How can one antibody satisfy both a greasy, tyrosine-rich helical surface and a neighbouring loop that offers charges and exposed backbone? The first calls for close nonpolar fit, while the second needs polar partners to replace the water it loses. That is the problem posed by this site on an ACB domain-containing protein from Orbilia.

Target sequence: MPPTKPTPFTLATITAIKHLTPKIESNPDPLQSIRDSTSLYGLYMQATIGDYRRPFPTNPDIYERTAWLKWMSHKGMSQAEAQKQYVEMVSRLMAEYGVED

Starting antibody Fv: VH: QITLKESGPTLVKPTQTLTLTCTFSGFSMSENAAGISWIRQPPGKALEWLASIFLFNVRFNNPSLKSRLTVTKDTSKNQVVLTMTNMDPVDTATYYCARALSTSSQVDYFDVWGQGTLVTVSS VL: DIQMTQSPSSLSTSVGDRVTITCRASQGIEDSLAWYQQKPGKAPKLLIYAADNLQSGVASRFSGSGSGTDFTFTISSLQPEDVATYFCQQDYDGPFTFGQGTKLEIK

Predicted structure:
Amino acid sequence: MPPTKPTPFTLATITAIKHLTPKIESNPDPLQSIRDSTSLYGLYMQATIGDYRRPFPTNPDIYERTAWLKWMSHKGMSQAEAQKQYVEMVSRLMAEYGVED
Amino acid sequence: QITLKESGPTLVKPTQTLTLTCTFSGFSMSENAAGISWIRQPPGKALEWLASIFLFNVRFNNPSLKSRLTVTKDTSKNQVVLTMTNMDPVDTATYYCARALSTSSQVDYFDVWGQGTLVTVSS
Amino acid sequence: DIQMTQSPSSLSTSVGDRVTITCRASQGIEDSLAWYQQKPGKAPKLLIYAADNLQSGVASRFSGSGSGTDFTFTISSLQPEDVATYFCQQDYDGPFTFGQGTKLEIK
Repeated sequence: MPPTKPTPFTLATITAIKHLTPKIESNPDPLQSIRDSTSLYGLYMQATIGDYRRPFPTNPDIYERTAWLKWMSHKGMSQAEAQKQYVEMVSRLMAEYGVED
Repeated sequence: QITLKESGPTLVKPTQTLTLTCTFSGFSMSENAAGISWIRQPPGKALEWLASIFLFNVRFNNPSLKSRLTVTKDTSKNQVVLTMTNMDPVDTATYYCARALSTSSQVDYFDVWGQGTLVTVSS
Repeated sequence: DIQMTQSPSSLSTSVGDRVTITCRASQGIEDSLAWYQQKPGKAPKLLIYAADNLQSGVASRFSGSGSGTDFTFTISSLQPEDVATYFCQQDYDGPFTFGQGTKLEIK
């Protein structure tokens, strides 16, 4: 079968993985690096799984807590709206980190 | 066909650093809320979850081992690398990488496993 | 950490028998429990997730039930190929933990 055409959400994810994530990891400000990576994660999980449904994790480190809070902050957002916001966030972060499309 | 395969040394000496690579194919982390997890099994003992890595290098680590573990991802090669420092004979185990799927919250059902690699830590 | 305790630790029964294995969590974990089969020298295979959902491609003789702290895994009619060690695993809270295993043999 021929490959299916990727959606804007899938294309943004491929772009973020290949080009954006390495720049976020190299950010000398570790708090900004955590914020940006967990923000992408939170929207991605809302867009694919939907609402976070488990209790707040026991004894999380700052990385785990931030990832949880970012996902939970989107509770009630439709998966379609989360995909739209995710694509917009990837574009904004690419511009911030100097990544060309 | 989803496959995962662990590679790396099978014998290390105490205090050395272990580096294992998980090479995977047949799925894309961008199409599912999927991650790669490392799990080990000492001979005759229970499985122990070590760490998971997801998109954007979001990581979760077993707190008891957190200071010794580093997990990284090389998206150009479909590889995830585990580094574990200060190896001790008690770390002798079969090390597996597995695909972790999220279903309703955070991770982790491990639905596809690599064959595993036995790592022996001895003088 | 949430501890998972399995019972029995080993079991020997006959082909065609009903097999029951239990798993107890040290605190409530809702339905956040999976069951795995591991044959000697092989990697684990996921059988059941979320306490009672059969993984795709797994035989219908396998089933799970329970919630909270007490969980049961059942093989309705034991087959020769079911000789293995069976593990439960919780994914309610990290670190994700496994039971010690139940070794199943045929008489």

All structures and outcomes here come from computation, not experiment. Numbering runs sequentially along each chain. Antibody residues are marked VH or VL, and unmarked residues belong to the target.

## VH 33 and VL 32

What do VH A33G and VL S32D do to the starting design? Computed binding goes down. VH Ala33 rests against Met45 and Ile49, and glycine, lacking its methyl group, only grazes the surface. VL Ser32 hydrogen-bonds to Arg54, whereas aspartate finds no stable partner despite its complementary charge.

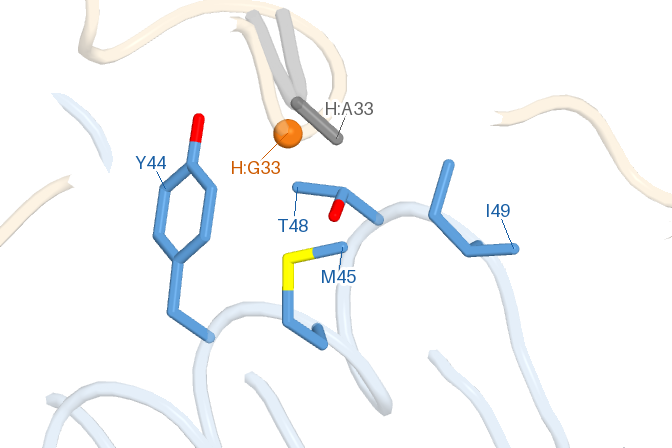
VH A33G near Tyr44, Met45 and Ile49, with the old side chain gray, the new one orange and target residues blue. Here and below, any dashes link polar atoms that lie close in one sampled model; only those that persist from model to model count as bonds in the text.

## VH 57, 104 and 105

How do the bulkier residues of VH N57K, S104Y and S105L fare? They are predicted to impair binding severely. VH Lys57 forms a salt bridge with Glu25, but VH Arg59 loses its own. Both serines give up hydrogen bonds to Arg54, which the leucine's contact with Trp71 probably cannot repay.

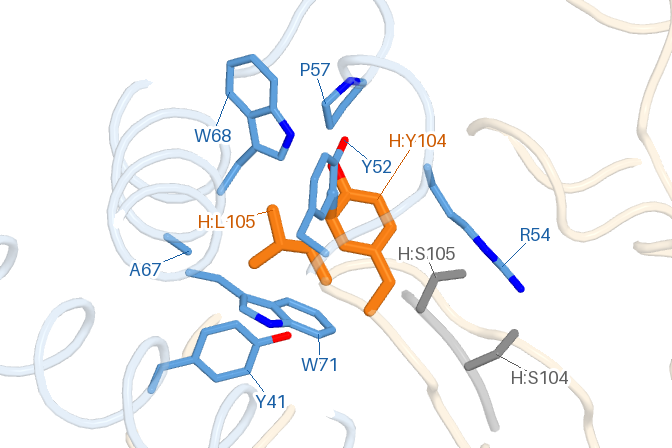
VH S104Y and S105L near Arg54 and Trp71, with the old binder overlaid on the new pose.

## VH 30 and 105, VL 93

What follows from VH S30N and S105E with VL D93R? The variant is predicted to be roughly neutral. VH Asn30 adds contact with Ile17, while VH Glu105 lets go of Arg54. VL Arg93 trades hydrogen bonds with Thr58 for one to the Phe56 backbone. Gains and losses may cancel.

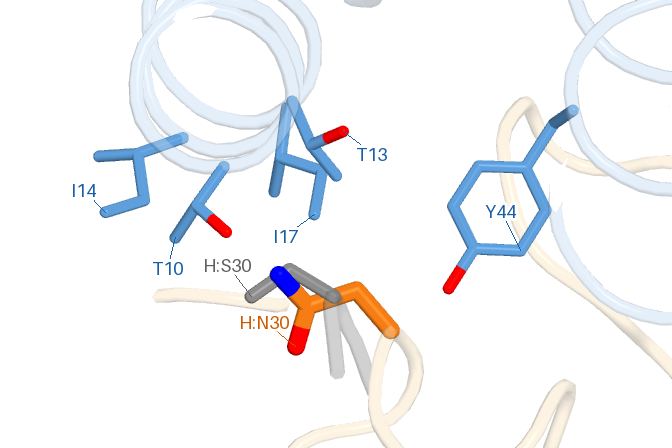
VH S30N beside Thr13, Ile17 and Tyr44.

## VH 30, 31 and 60

Do VH S30T, E31Q and F60R shift the balance? Computed binding hardly moves. VH Thr30 reaches Ile17, and VH residue 31 remains peripheral. VH Arg60 gives up the phenylalanine's contact with Glu64 and sits near the like-charged Arg54, possibly offsetting any gain.

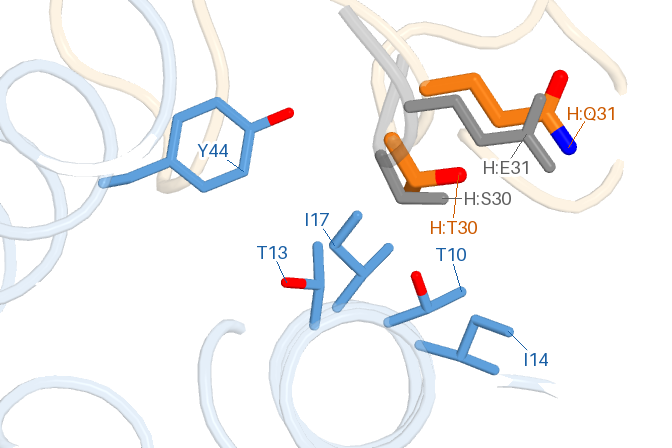
VH S30T and E31Q near Thr13, Ile17 and Tyr44.

## VH 33, 105 and 106

What about the more hydrophobic VH A33M, S105W and Q106V? This is a much poorer predicted binder. The tryptophan lies against Tyr52, Pro57 and Trp68, but the serine's hydrogen bond to Arg54 disappears, as does the glutamine's to Tyr52. The methionine keeps Ile49 and loses Met45. Nonpolar bulk seems a poor substitute for these polar bonds.

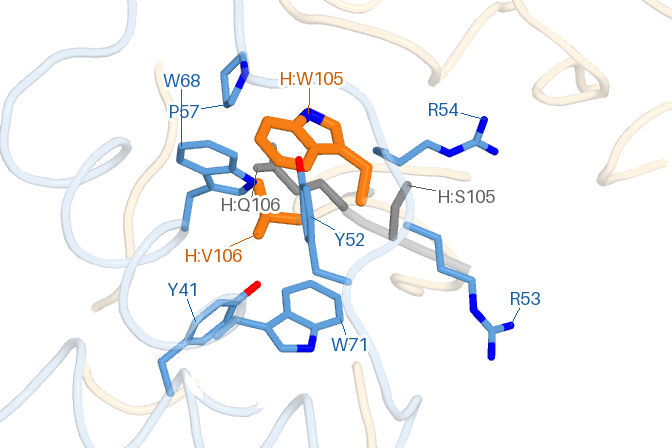
VH S105W and Q106V among Tyr52, Arg54, Trp68 and Trp71.

## VH 57, VL 93 and 95

What happens with VH N57G plus VL D93N and P95R? Computed binding goes up, and this variant becomes the parent sequence. Where proline has no lasting contact, VL Arg95 pairs with Glu64 and hydrogen-bonds to the backbone of Thr58 and Asn59. Its long reach and multiple donors plausibly outweigh the bonds lost from VH Asn57 to Glu25 and from VL Asp93 to Thr58. VH Gly57 retains a backbone bond to Tyr63.

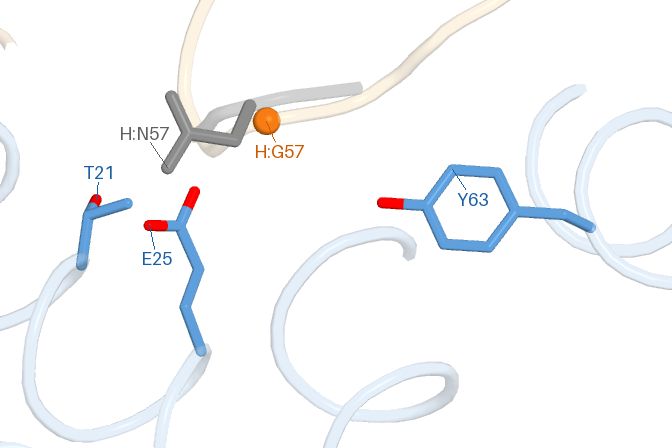
VH N57G beside Thr21, Glu25 and Tyr63.

## VH 59 and 106

Do the conservative changes VH R59K and Q106N matter? They are predicted to improve binding, and both join the parent sequence. VH residue 59 only skims the target either way. VH Asn106, one carbon shorter than glutamine, leaves Trp71 but bonds to the backbone of Asp51 as well as Arg53, suggesting a closer match to this loop.

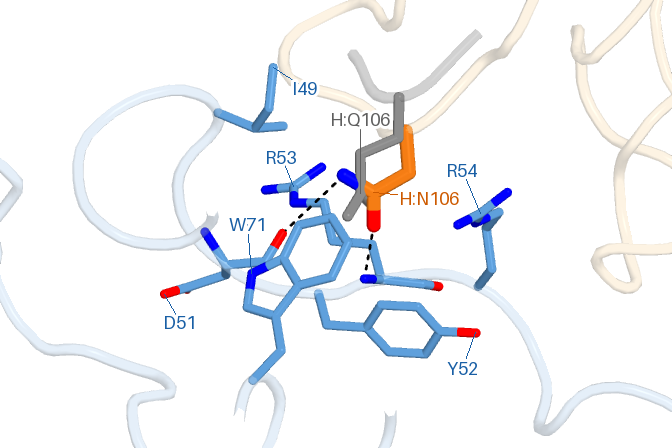
VH Q106N with Asp51, Arg53, Arg54 and Trp71.

## VH 32, 55 and 109

How does the design respond to VH N32G, L55M and Y109G? Computed binding falls sharply. VH Gly32 gains a backbone bond to Tyr44, and the methionine keeps the leucine's partners. VH Tyr109 has no stable target contact, yet VH Asn106 loses both bonds to the target backbone, so the tyrosine may support CDR-H3 from within.

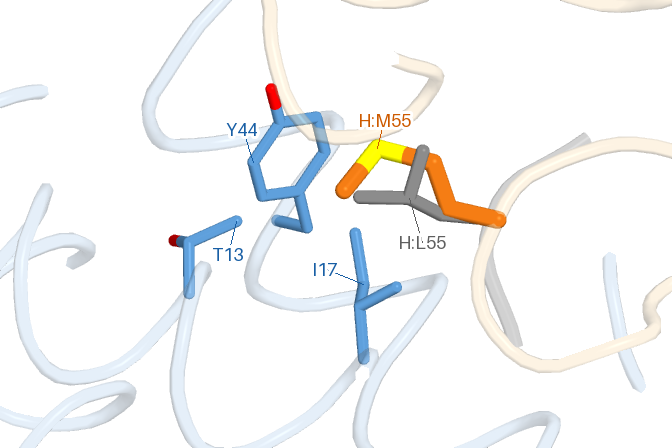
VH L55M near Thr13, Ile17 and Tyr44.

## VH 55 and VL 53

And if VH L55M comes with VL N53T instead? The predicted effect is about neutral. Methionine covers Ile17 and Tyr44 as leucine does, and VL residue 53 stays off the interface. Either hydrophobic side chain appears to serve at VH 55.

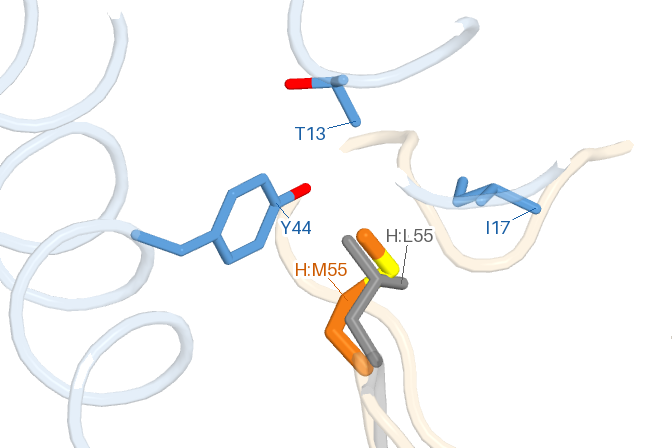
VH L55M alongside Ile17 and Tyr44.

## VH 56, 60 and 106

What comes of adding hydroxyls through VH F56Y and F60Y, together with the reversion VH N106Q? The combination is predicted to be strongly deleterious. The tyrosines gain hydrogen bonds to Tyr86 and Tyr41 respectively, while the glutamine loses the bond to Asp51. Burying a hydroxyl means stripping away its water, and the new bonds may not cover that cost, though the reversion could share the blame.

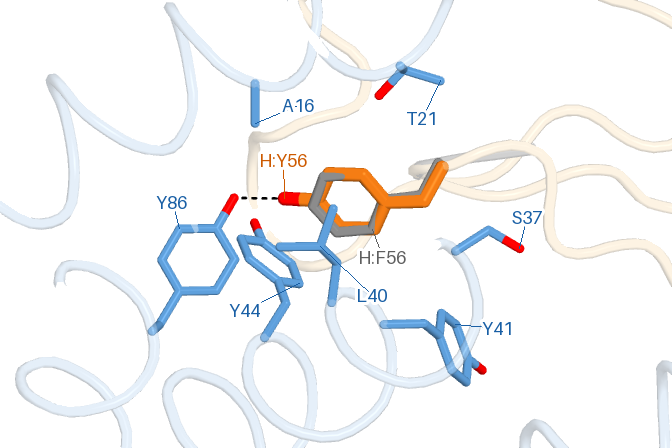
VH F56Y among Leu40, Tyr41, Tyr44 and Tyr86.

## VH 32, 54 and 55

Where do VH N32G, F54E and L55M lead? They give a better predicted binder, and all three enter the parent sequence. VH Glu54 lies against Tyr41 as the phenylalanine does. Elsewhere, VH Val58 gains Ser37 and Thr38, while VH Ala33 leaves Met45 and Ile49. These exchanges do not clearly explain the gain. Since VH N32G and L55M are tolerated here, VH Y109G becomes the likelier cause of the earlier drop.

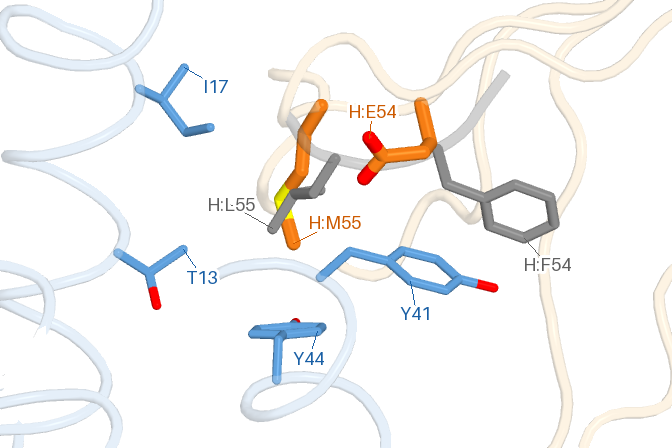
VH L55M and F54E near Ile17, Tyr41 and Tyr44.

## VH 54 and 58, VL 32

What is the effect of VH E54Y and V58S with VL S32D? Predicted binding is greatly impaired. VH Tyr54 still meets Tyr41, but VH Ser58 loses the valine's close fit with Ser37, Thr38 and Tyr63, adding only a backbone bond to the last of these. Aspartate at VL 32 again forfeits the hydrogen bond to Arg54.

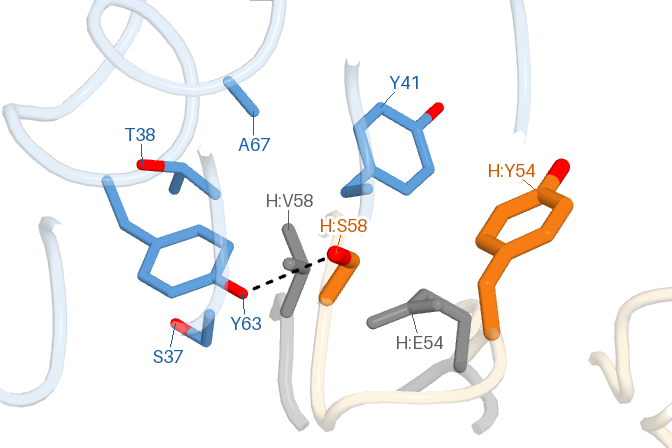
VH V58S and E54Y with Ser37, Thr38, Tyr41 and Tyr63.

## VL 92, 93 and 95

How does CDR-L3 take VL Y92R, N93D and R95P? Computed binding drops steeply. VL Arg92 bonds to the Arg53 backbone but lacks the tyrosine's contact with Arg54, and VL Asp93 settles against Pro55. Restoring proline removes the links to Thr58 and Glu64, consistent with an anchoring role for VL Arg95.

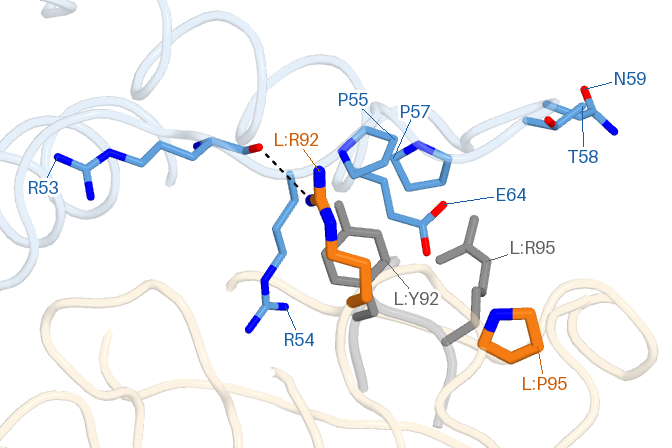
VL Y92R and R95P near Arg54, Pro55, Thr58 and Glu64.

## VH 54 and VL 92

What do VH E54M and VL Y92A bring? The result is a far poorer predicted binder. Methionine keeps the contact with Tyr41, but alanine is too short to cover Arg54 and Pro55. Aromatic rings sit well against arginine and proline, so the missing ring is a plausible cause.

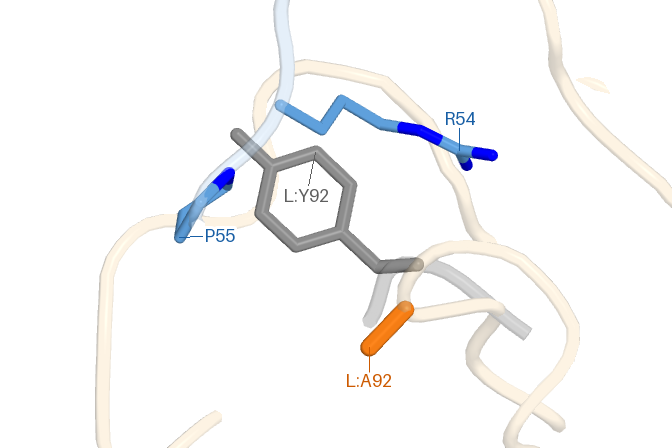
VL Y92A beside Arg54 and Pro55.

## VH 60 and 104, VL 92

How do VH F60Y and S104V combine with VL Y92V? They are predicted to be highly deleterious. VH Tyr60 again bonds to Tyr41, and VH residue 104 stays marginal. VL Val92 merely brushes Arg54 and Pro55, suggesting that a small hydrophobic group cannot replace the broad ring.

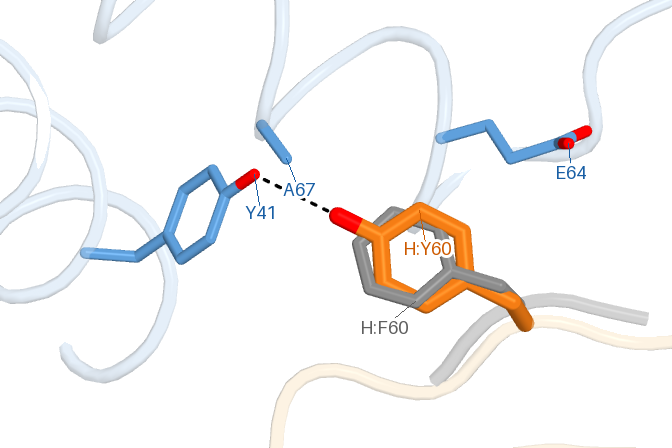
VH F60Y with Tyr41, Glu64 and Ala67.

## VH 59, VL 91 and 93

Suppose three polar residues turn nonpolar through VH K59M with VL D91P and N93V: what then? Computed binding goes far down. The methionine loses the lysine's contact with Tyr63, but both VL positions have only faint contacts beforehand. The contacts do not account for so large a loss; proline may distort CDR-L3.

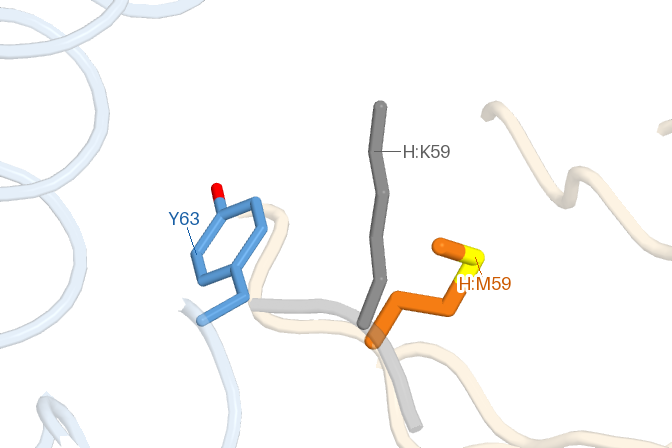
VH K59M beside Tyr63.

## VH 56 and VL 95

Is it enough to preserve hydrophobicity and charge, as VH F56L and VL R95K do? The pair is predicted to impair binding. VH Phe56 touches Ile17, Leu40, Tyr41, Tyr44 and Tyr86, whereas leucine reaches only Thr21 and Tyr44. Lysine holds neither Thr58 nor Glu64. Shape and bonding geometry appear to matter beyond chemical class.

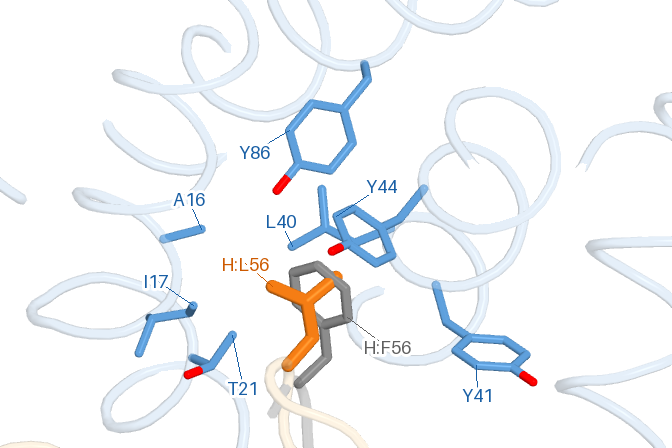
VH F56L among Ile17, Thr21, Leu40, Tyr41, Tyr44 and Tyr86.

## What the target favors

The best design carries VH N32G, F54E, L55M, N57G, R59K and Q106N with VL D93N and P95R, and it is a far better predicted binder than the start.

Its sequence: VH: QITLKESGPTLVKPTQTLTLTCTFSGFSMSEGAAGISWIRQPPGKALEWLASIEMFGVKFNNPSLKSRLTVTKDTSKNQVVLTMTNMDPVDTATYYCARALSTSSNVDYFDVWGQGTLVTVSS VL: DIQMTQSPSSLSTSVGDRVTITCRASQGIEDSLAWYQQKPGKAPKLLIYAADNLQSGVASRFSGSGSGTDFTFTISSLQPEDVATYFCQQDYNGRFTFGQGTKLEIK

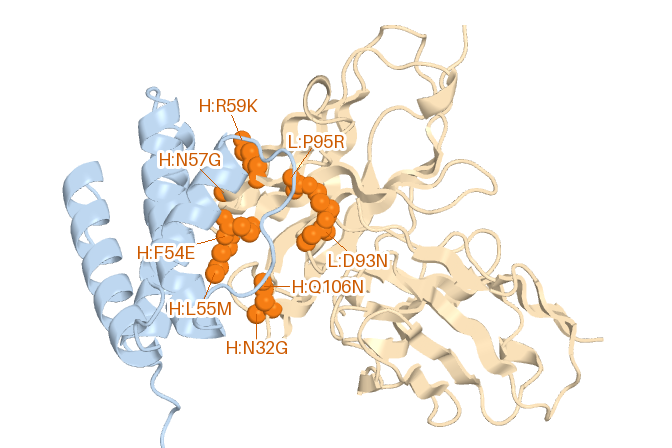
The final complex, with the target pale blue, the binder pale orange and side chains that differ from the start as orange spheres.

On the helices, the predictions favor a largely hydrophobic CDR-H2: phenylalanine at VH 56 and 60, valine at VH 58, and leucine or methionine at VH 55, with glutamate accommodated at VH 54. Along the loop, they favor a ring at VL 92 against Arg54 and Pro55, arginine at VL 95 spanning Thr58 and Glu64, and small polar residues at VL 32, VH 105 and VH 106.

They argue against extra hydroxyls on the two phenylalanines, hydrophobic bulk at VH 105, aspartate at VL 32, proline at VL 91 or 95, and loss of VH Tyr109. Because every variant combines changes, these preferences for single positions remain inferences.